A helical phenylalanine, surrounded by side chains from two binder helices, marks the site on this target, a MerR family DNA-binding transcriptional regulator from Bacillales.

Target sequence, possibly a single domain: MSYKEKKVMTIGLVSELTGLSERKIRYYEERKLIFPERTAGGTRKYSFLDIERLCEIAEKMEDGLFTREIKELERRKRKSASLA

Starting minibinder, 69 residues: SMMEEFQVRLMKIQIRRARRRPDKQEYADQLQKLLEEFQRIPSTSEEMVKQKEALFEEAFEIIMANGLN

That phenylalanine is target F48, and the binder approaches it with helices 1 and 3. All structures and outcomes here come from computation, not experiment. Each candidate makes substitutions in the baseline, the best binder so far.

## Candidate 1: E53A, E57D

Binder E53 hydrogen-bonds to target Y3 and forms a salt bridge with target K4, while binder E57 rests against the same tyrosine. If E53A and E57D are made, binding is likely to be poorer. D57 still meets target Y3, but A53 has no lasting contact, so the lost polar links may explain the decline.

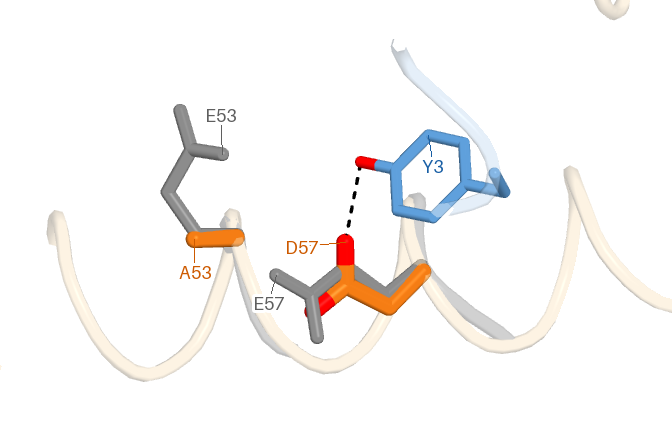
E53A and E57D near target Y3, with the old binder laid onto the new pose, old side chains gray, new ones orange and target residues blue. Each close-up shows one of several predicted models, with close polar atoms joined by dashes; the description keeps to bonds found in a majority of the models.

## Candidate 2: D23Y, M64K

Binder D23 lies in a loop without steady target contact; M64, on helix 3, touches target V8. Against the baseline, this pair likely loses heavily on binding. The variant cannot be placed reliably, so its contacts are unknown. A charge beside a hydrophobic valine is one plausible cause.

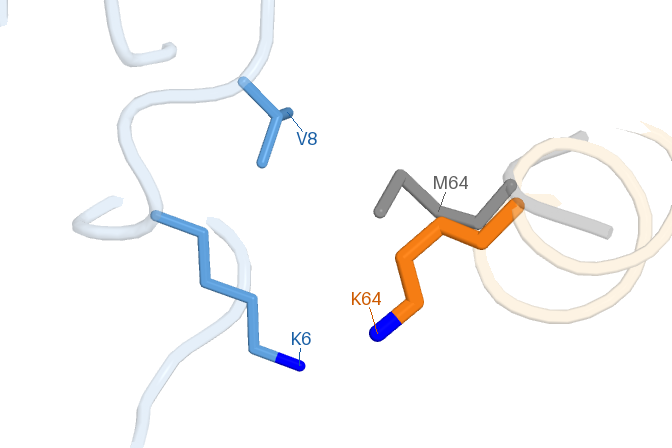
M64K near target K6 and V8, with the variant laid onto the earlier pose.

## Candidate 3: I13A, F56V

Binder I13 lies against target L13, E16 and L17, and binder F56 against target Y3 and F48. Put simply, the pair is predicted to make the binder stick less tightly. A13 only grazes target E16, V56 keeps just target Y3, and binder L68 leaves target V8. Both smaller side chains probably leave hydrophobic surface uncovered.

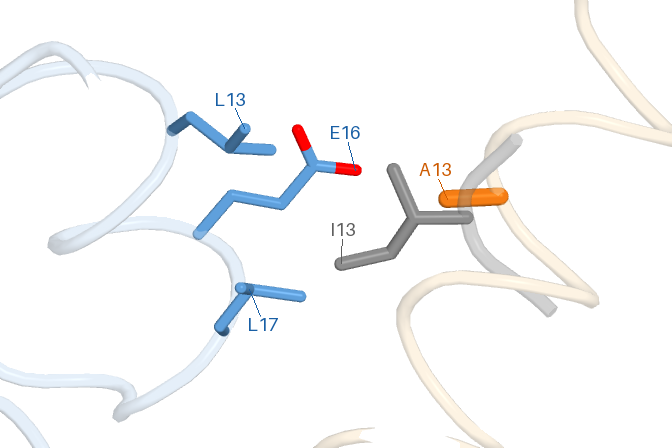
I13A beside target L13, E16 and L17.

## Candidate 4: E57G

Binder E57 leans on target Y3 from helix 3. With E57G, binding is likely to be poorer. G57 makes no stable contact, and binder L68 again leaves target V8. Lost packing may contribute, as may glycine's tendency to loosen a helix.

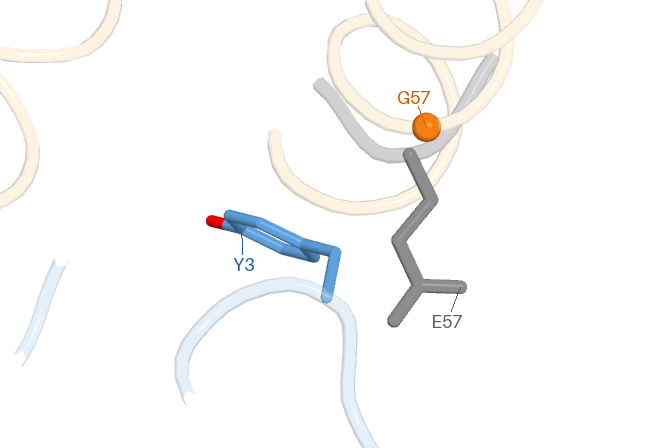
E57G beside target Y3.

## Candidate 5: L10F, F56M

Binder L10 touches target L13 and F48; binder F56 touches target Y3 and F48. Against the baseline, the pair likely wins on binding, and both substitutions carry forward.

F10 adds target M9, while M56 keeps only target Y3. Binder F60 gains target K6 and binder L68 gains target M9 and L13, though binder F6 loses target F48. Moving aromatic bulk from helix 3 to helix 1 may let the surfaces settle together more broadly.

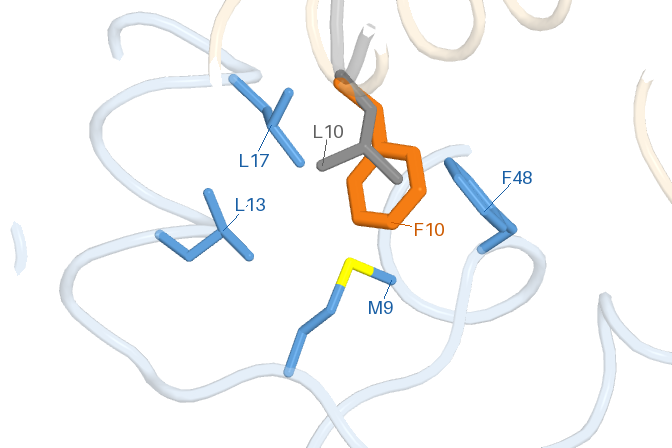
L10F among target M9, L13, L17 and F48.

## Candidate 6: Q7E

Binder Q7, on helix 1, hydrogen-bonds to target Y3. Q7E is expected to make the binder stick more tightly, and it joins the baseline. E7 keeps the bond and also nestles against target Y3 and F48, while binder E53 loses its bond to that tyrosine. The added packing may help, and a carboxylate is a good acceptor for a tyrosine hydroxyl.

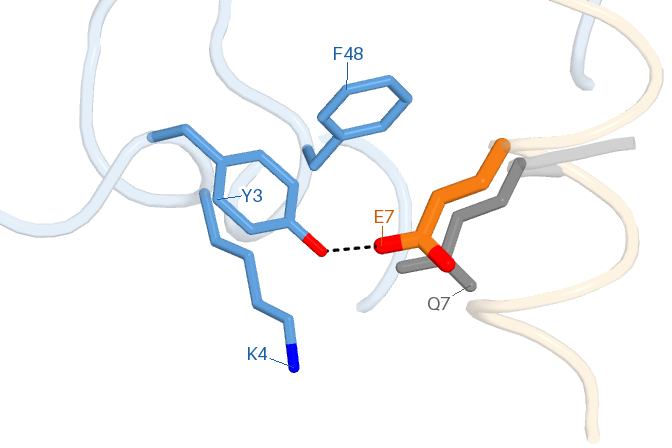
Q7E beside target Y3, K4 and F48.

## Candidate 7: M56V, L68W

Binder M56 meets target Y3, and binder L68, in the terminal loop, meets target V8. If both substitutions are made, binding is likely to be poorer. V56 retains target Y3, while W68 trades target V8 for L13. Valine is a poor helix former and tryptophan may be too bulky, but their effects cannot be separated.

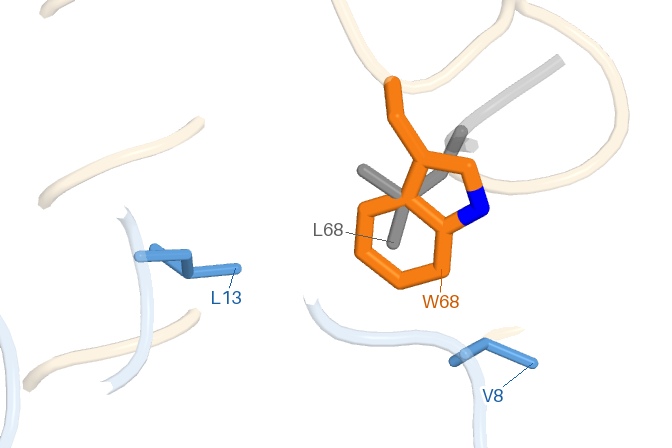
L68W near target V8 and L13.

## Candidate 8: F10L, M56L

Binder F10 covers target M9, L13 and F48, and binder M56 touches target Y3. Against the baseline, the two leucines likely lose on binding. L10 gives up target M9, and L56 only brushes target Y3. Shorter reach at either position could be responsible.

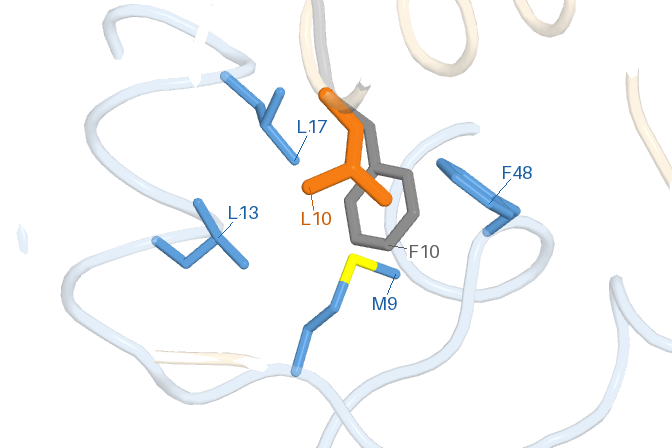
F10L among target M9, L13, L17 and F48.

## Candidate 9: F6I, E7A

Binder F6 now contacts target L17, T18, I51 and C55; binder E7 bonds to target Y3 and lies against target Y3 and F48. The binder is predicted to stick much as before, so the baseline stays.

I6 sits against target F48, I51 and E52, while A7 merely skims target F48. New contacts join binder M2 to target E56 and binder F10 to target L17, and binder E57 hydrogen-bonds to the target Y3 backbone. These gains may offset the loss of E7.

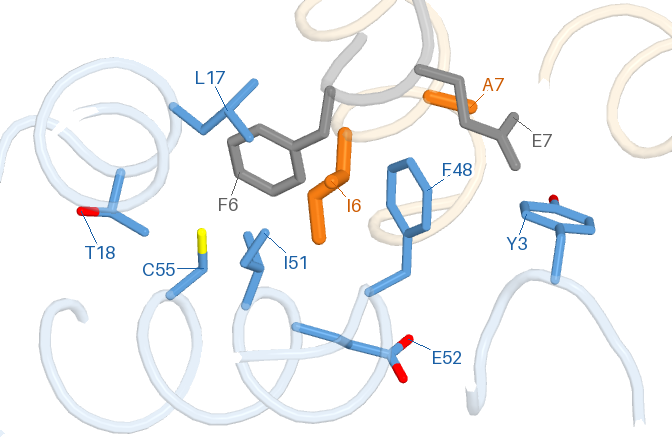
F6I and E7A with target Y3, L17, T18, F48, I51, E52 and C55.

## Candidate 10: F6L, I62L

Binder F6 touches target L17, T18, I51 and C55, whereas binder I62, on helix 3, has no steady target partner. If F6L and I62L are made, binding is likely to be better. Both carry forward.

L6 fits against target I51, E52 and C55, and L62 stays off the interface. Binder M2, F10 and M56 gain target E56, L17 and F48, respectively. A smaller residue at position 6 plausibly lets its neighbours close in, although an indirect effect of I62L remains possible.

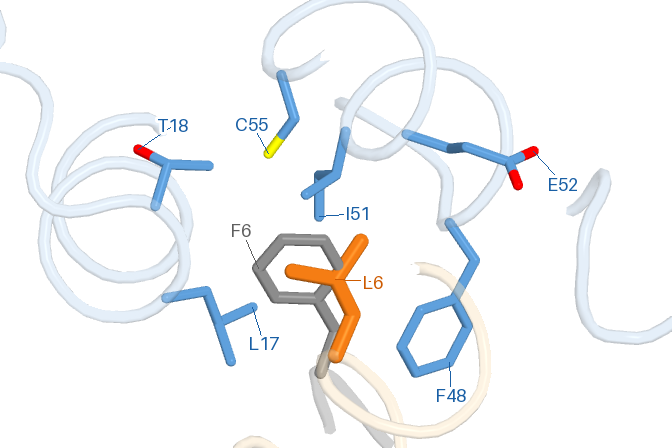
F6L with target L17, T18, F48, I51, E52 and C55.

## Candidate 11: L68F

Binder L68 tucks against target V8, M9 and L13. Against the baseline, L68F likely loses on binding. F68 keeps target V8 and L13 but misses M9. Together with the earlier tryptophan, this suggests that a rigid ring fits this patch less well than leucine.

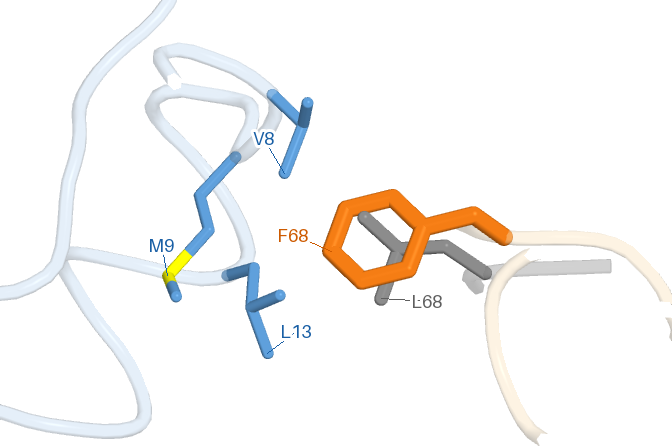
L68F beside target V8, M9 and L13.

## Candidate 12: R9E, I13Y

Binder R9 hydrogen-bonds to the backbone of target L17, and binder I13 covers target L13, E16 and L17. Put simply, the pair is predicted to make the binder stick far less tightly.

E9 touches target L17 without the bond, and Y13 reaches only target L13. Binder R16 and R17 lose their salt bridges to target E16, and binder L6 leaves target C55. Charge reversal near an acidic residue, added bulk, or both may displace helix 1.

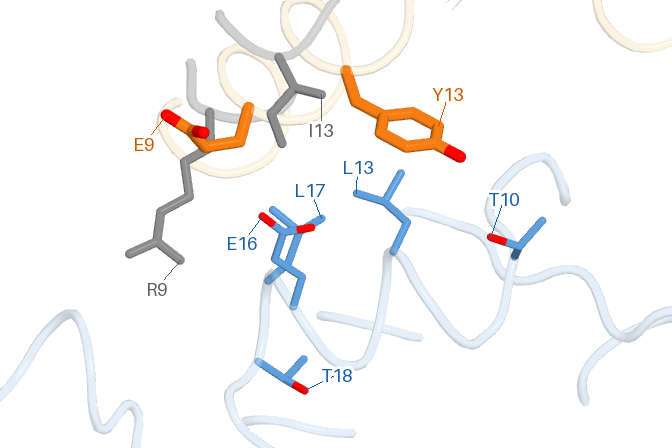
I13Y and R9E with target T10, L13, E16, L17 and T18.

## Candidate 13: E7L, F10H

Binder E7 engages target Y3 and F48, while binder F10 spans target M9, L13, L17 and F48. If both substitutions are made, binding is likely to be much poorer. L7 keeps only target F48, and H10 loses target M9. Binder M56 also leaves target F48, and binder L68 leaves target V8 and M9. The missing hydrogen bond and a polar ring in a hydrophobic patch are both plausible costs.

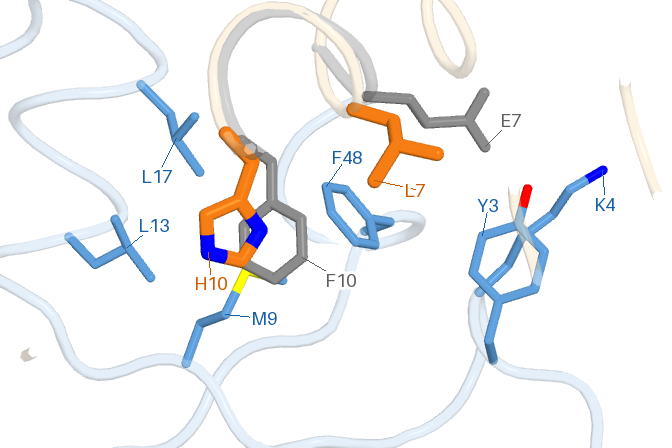
F10H and E7L with target Y3, K4, M9, L13, L17 and F48.

## Candidate 14: M2H, L6I

Binder M2 lies along target E52, C55 and E56, and binder L6 along target I51, E52 and C55. Against the baseline, the pair likely ties on binding and is not kept. H2 touches target C55 and hydrogen-bonds to target E59, I6 adds target F48, and binder E53 settles against target K4. The new contacts may balance the packing lost at position 2.

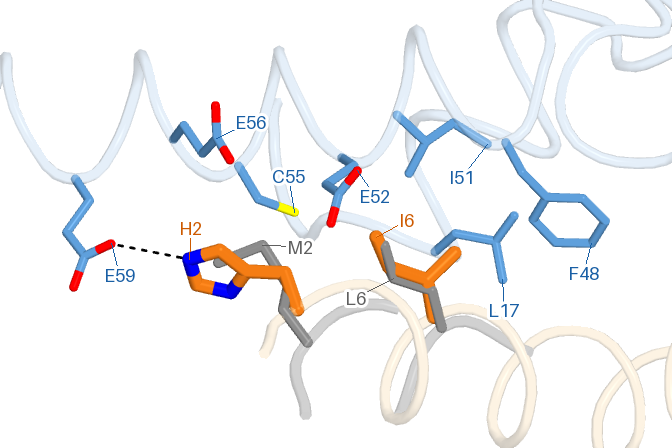
L6I and M2H with target L17, F48, I51, E52, C55, E56 and E59.

## Candidate 15: E7A, M56F

Binder E7 and M56 both touch target Y3 and F48, with E7 supplying a hydrogen bond to the tyrosine. The pair is expected to make the binder stick far less tightly. A7 has no lasting contact, F56 keeps both aromatic partners, and binder L6 loses target E52. Since E7A was tolerated alongside F6I, its cost may depend on its neighbours, or the ring at position 56 may add strain.

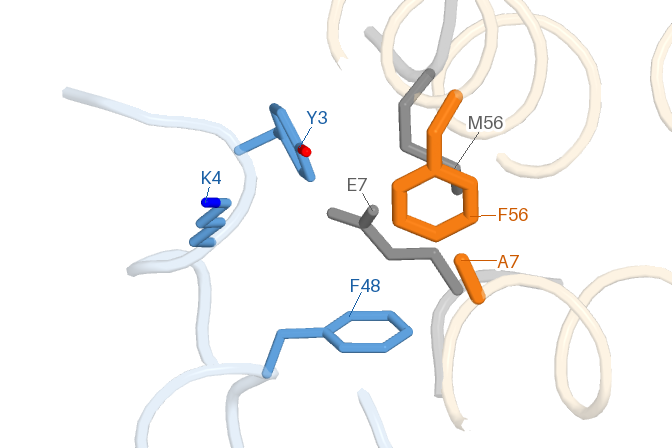
M56F and E7A beside target Y3, K4 and F48.

## Candidate 16: E7D, R17M

Binder E7 engages target Y3 and F48, and binder R17 forms a salt bridge with target E16. If E7D and R17M are made, binding is likely to be much poorer. D7 keeps the hydrogen bond to target Y3 but loses the packing, M17 finds no steady partner, and binder L6 leaves target E52. The shorter acid and the missing salt bridge may both matter.

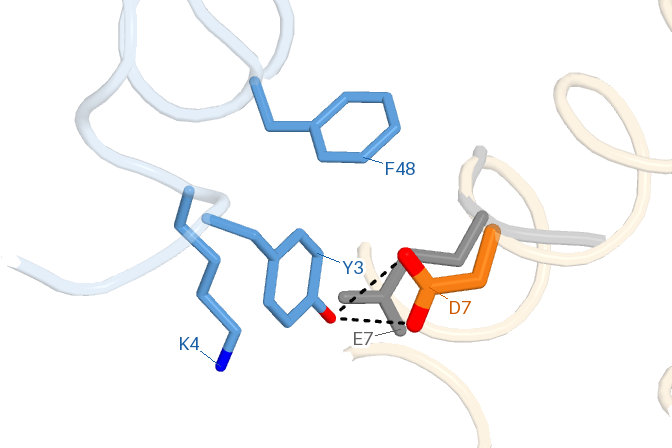
E7D beside target Y3, K4 and F48.

## Candidate 17: F10L, D23Y

Binder F10 spans target M9, L13, L17 and F48; binder D23 has no steady target contact. Against the baseline, the pair likely ties on binding and is not kept.

L10 retains all but target M9, and Y23 stays off the interface. Binder F60 trades target K6 for M9, binder L6 and E53 gain packing against target F48 and K4, respectively, and binder I13 loses target L13. Neighbours can apparently compensate for leucine here, which hints that M56L contributed to the decline in candidate 8.

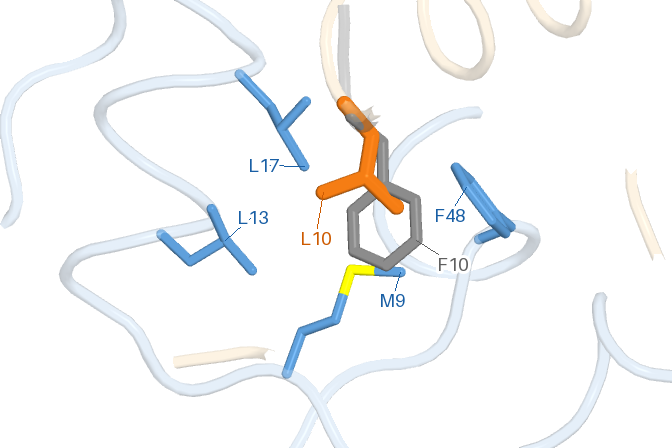
F10L with target M9, L13, L17 and F48.

## The resulting design

The overall best is candidate 10: SMMEELEVRFMKIQIRRARRRPDKQEYADQLQKLLEEFQRIPSTSEEMVKQKEALMEEAFELIMANGLN

It carries F6L, Q7E, L10F, F56M and I62L. Its interface is modelled with confidence, and its predicted binding is far better than that of the starting design.

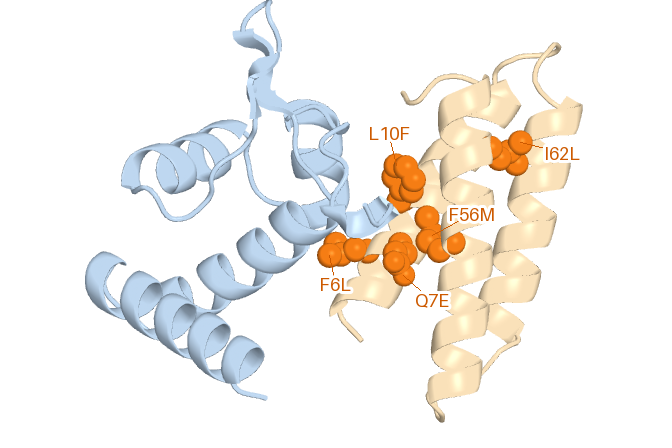
The whole final complex, with the target pale blue, the binder pale orange and side chains that differ from the start as orange spheres.

## What the predictions favor

On binder helix 1, the predictions favor a hydrophobic stripe: leucine or perhaps isoleucine at position 6 against target I51 and C55, phenylalanine at 10 over target M9, L13, L17 and F48, and isoleucine at 13 beside target L13 and L17. Leucine can serve at 10 in some settings. Polar residues flank the stripe. Glutamate at 7, the only gain isolated by a single substitution, both bonds and packs with target Y3. Arginine at 9 reaches the target L17 backbone, and arginines at 16 and 17 pair with target E16.

On helix 3 and the terminal loop, they favor glutamates at 53 and 57 by target K4 and Y3, flexible methionine at 56 against target Y3 and F48, and binder F60, M64 and L68 around target V8.

They argue directly against glycine at 57 and phenylalanine at 68. Less certainly, because the evidence comes from paired substitutions, they discourage lysine at 64, histidine at 10, much smaller or larger residues at 13, replacing methionine at 56, and removing the charged partners of target K4 and E16.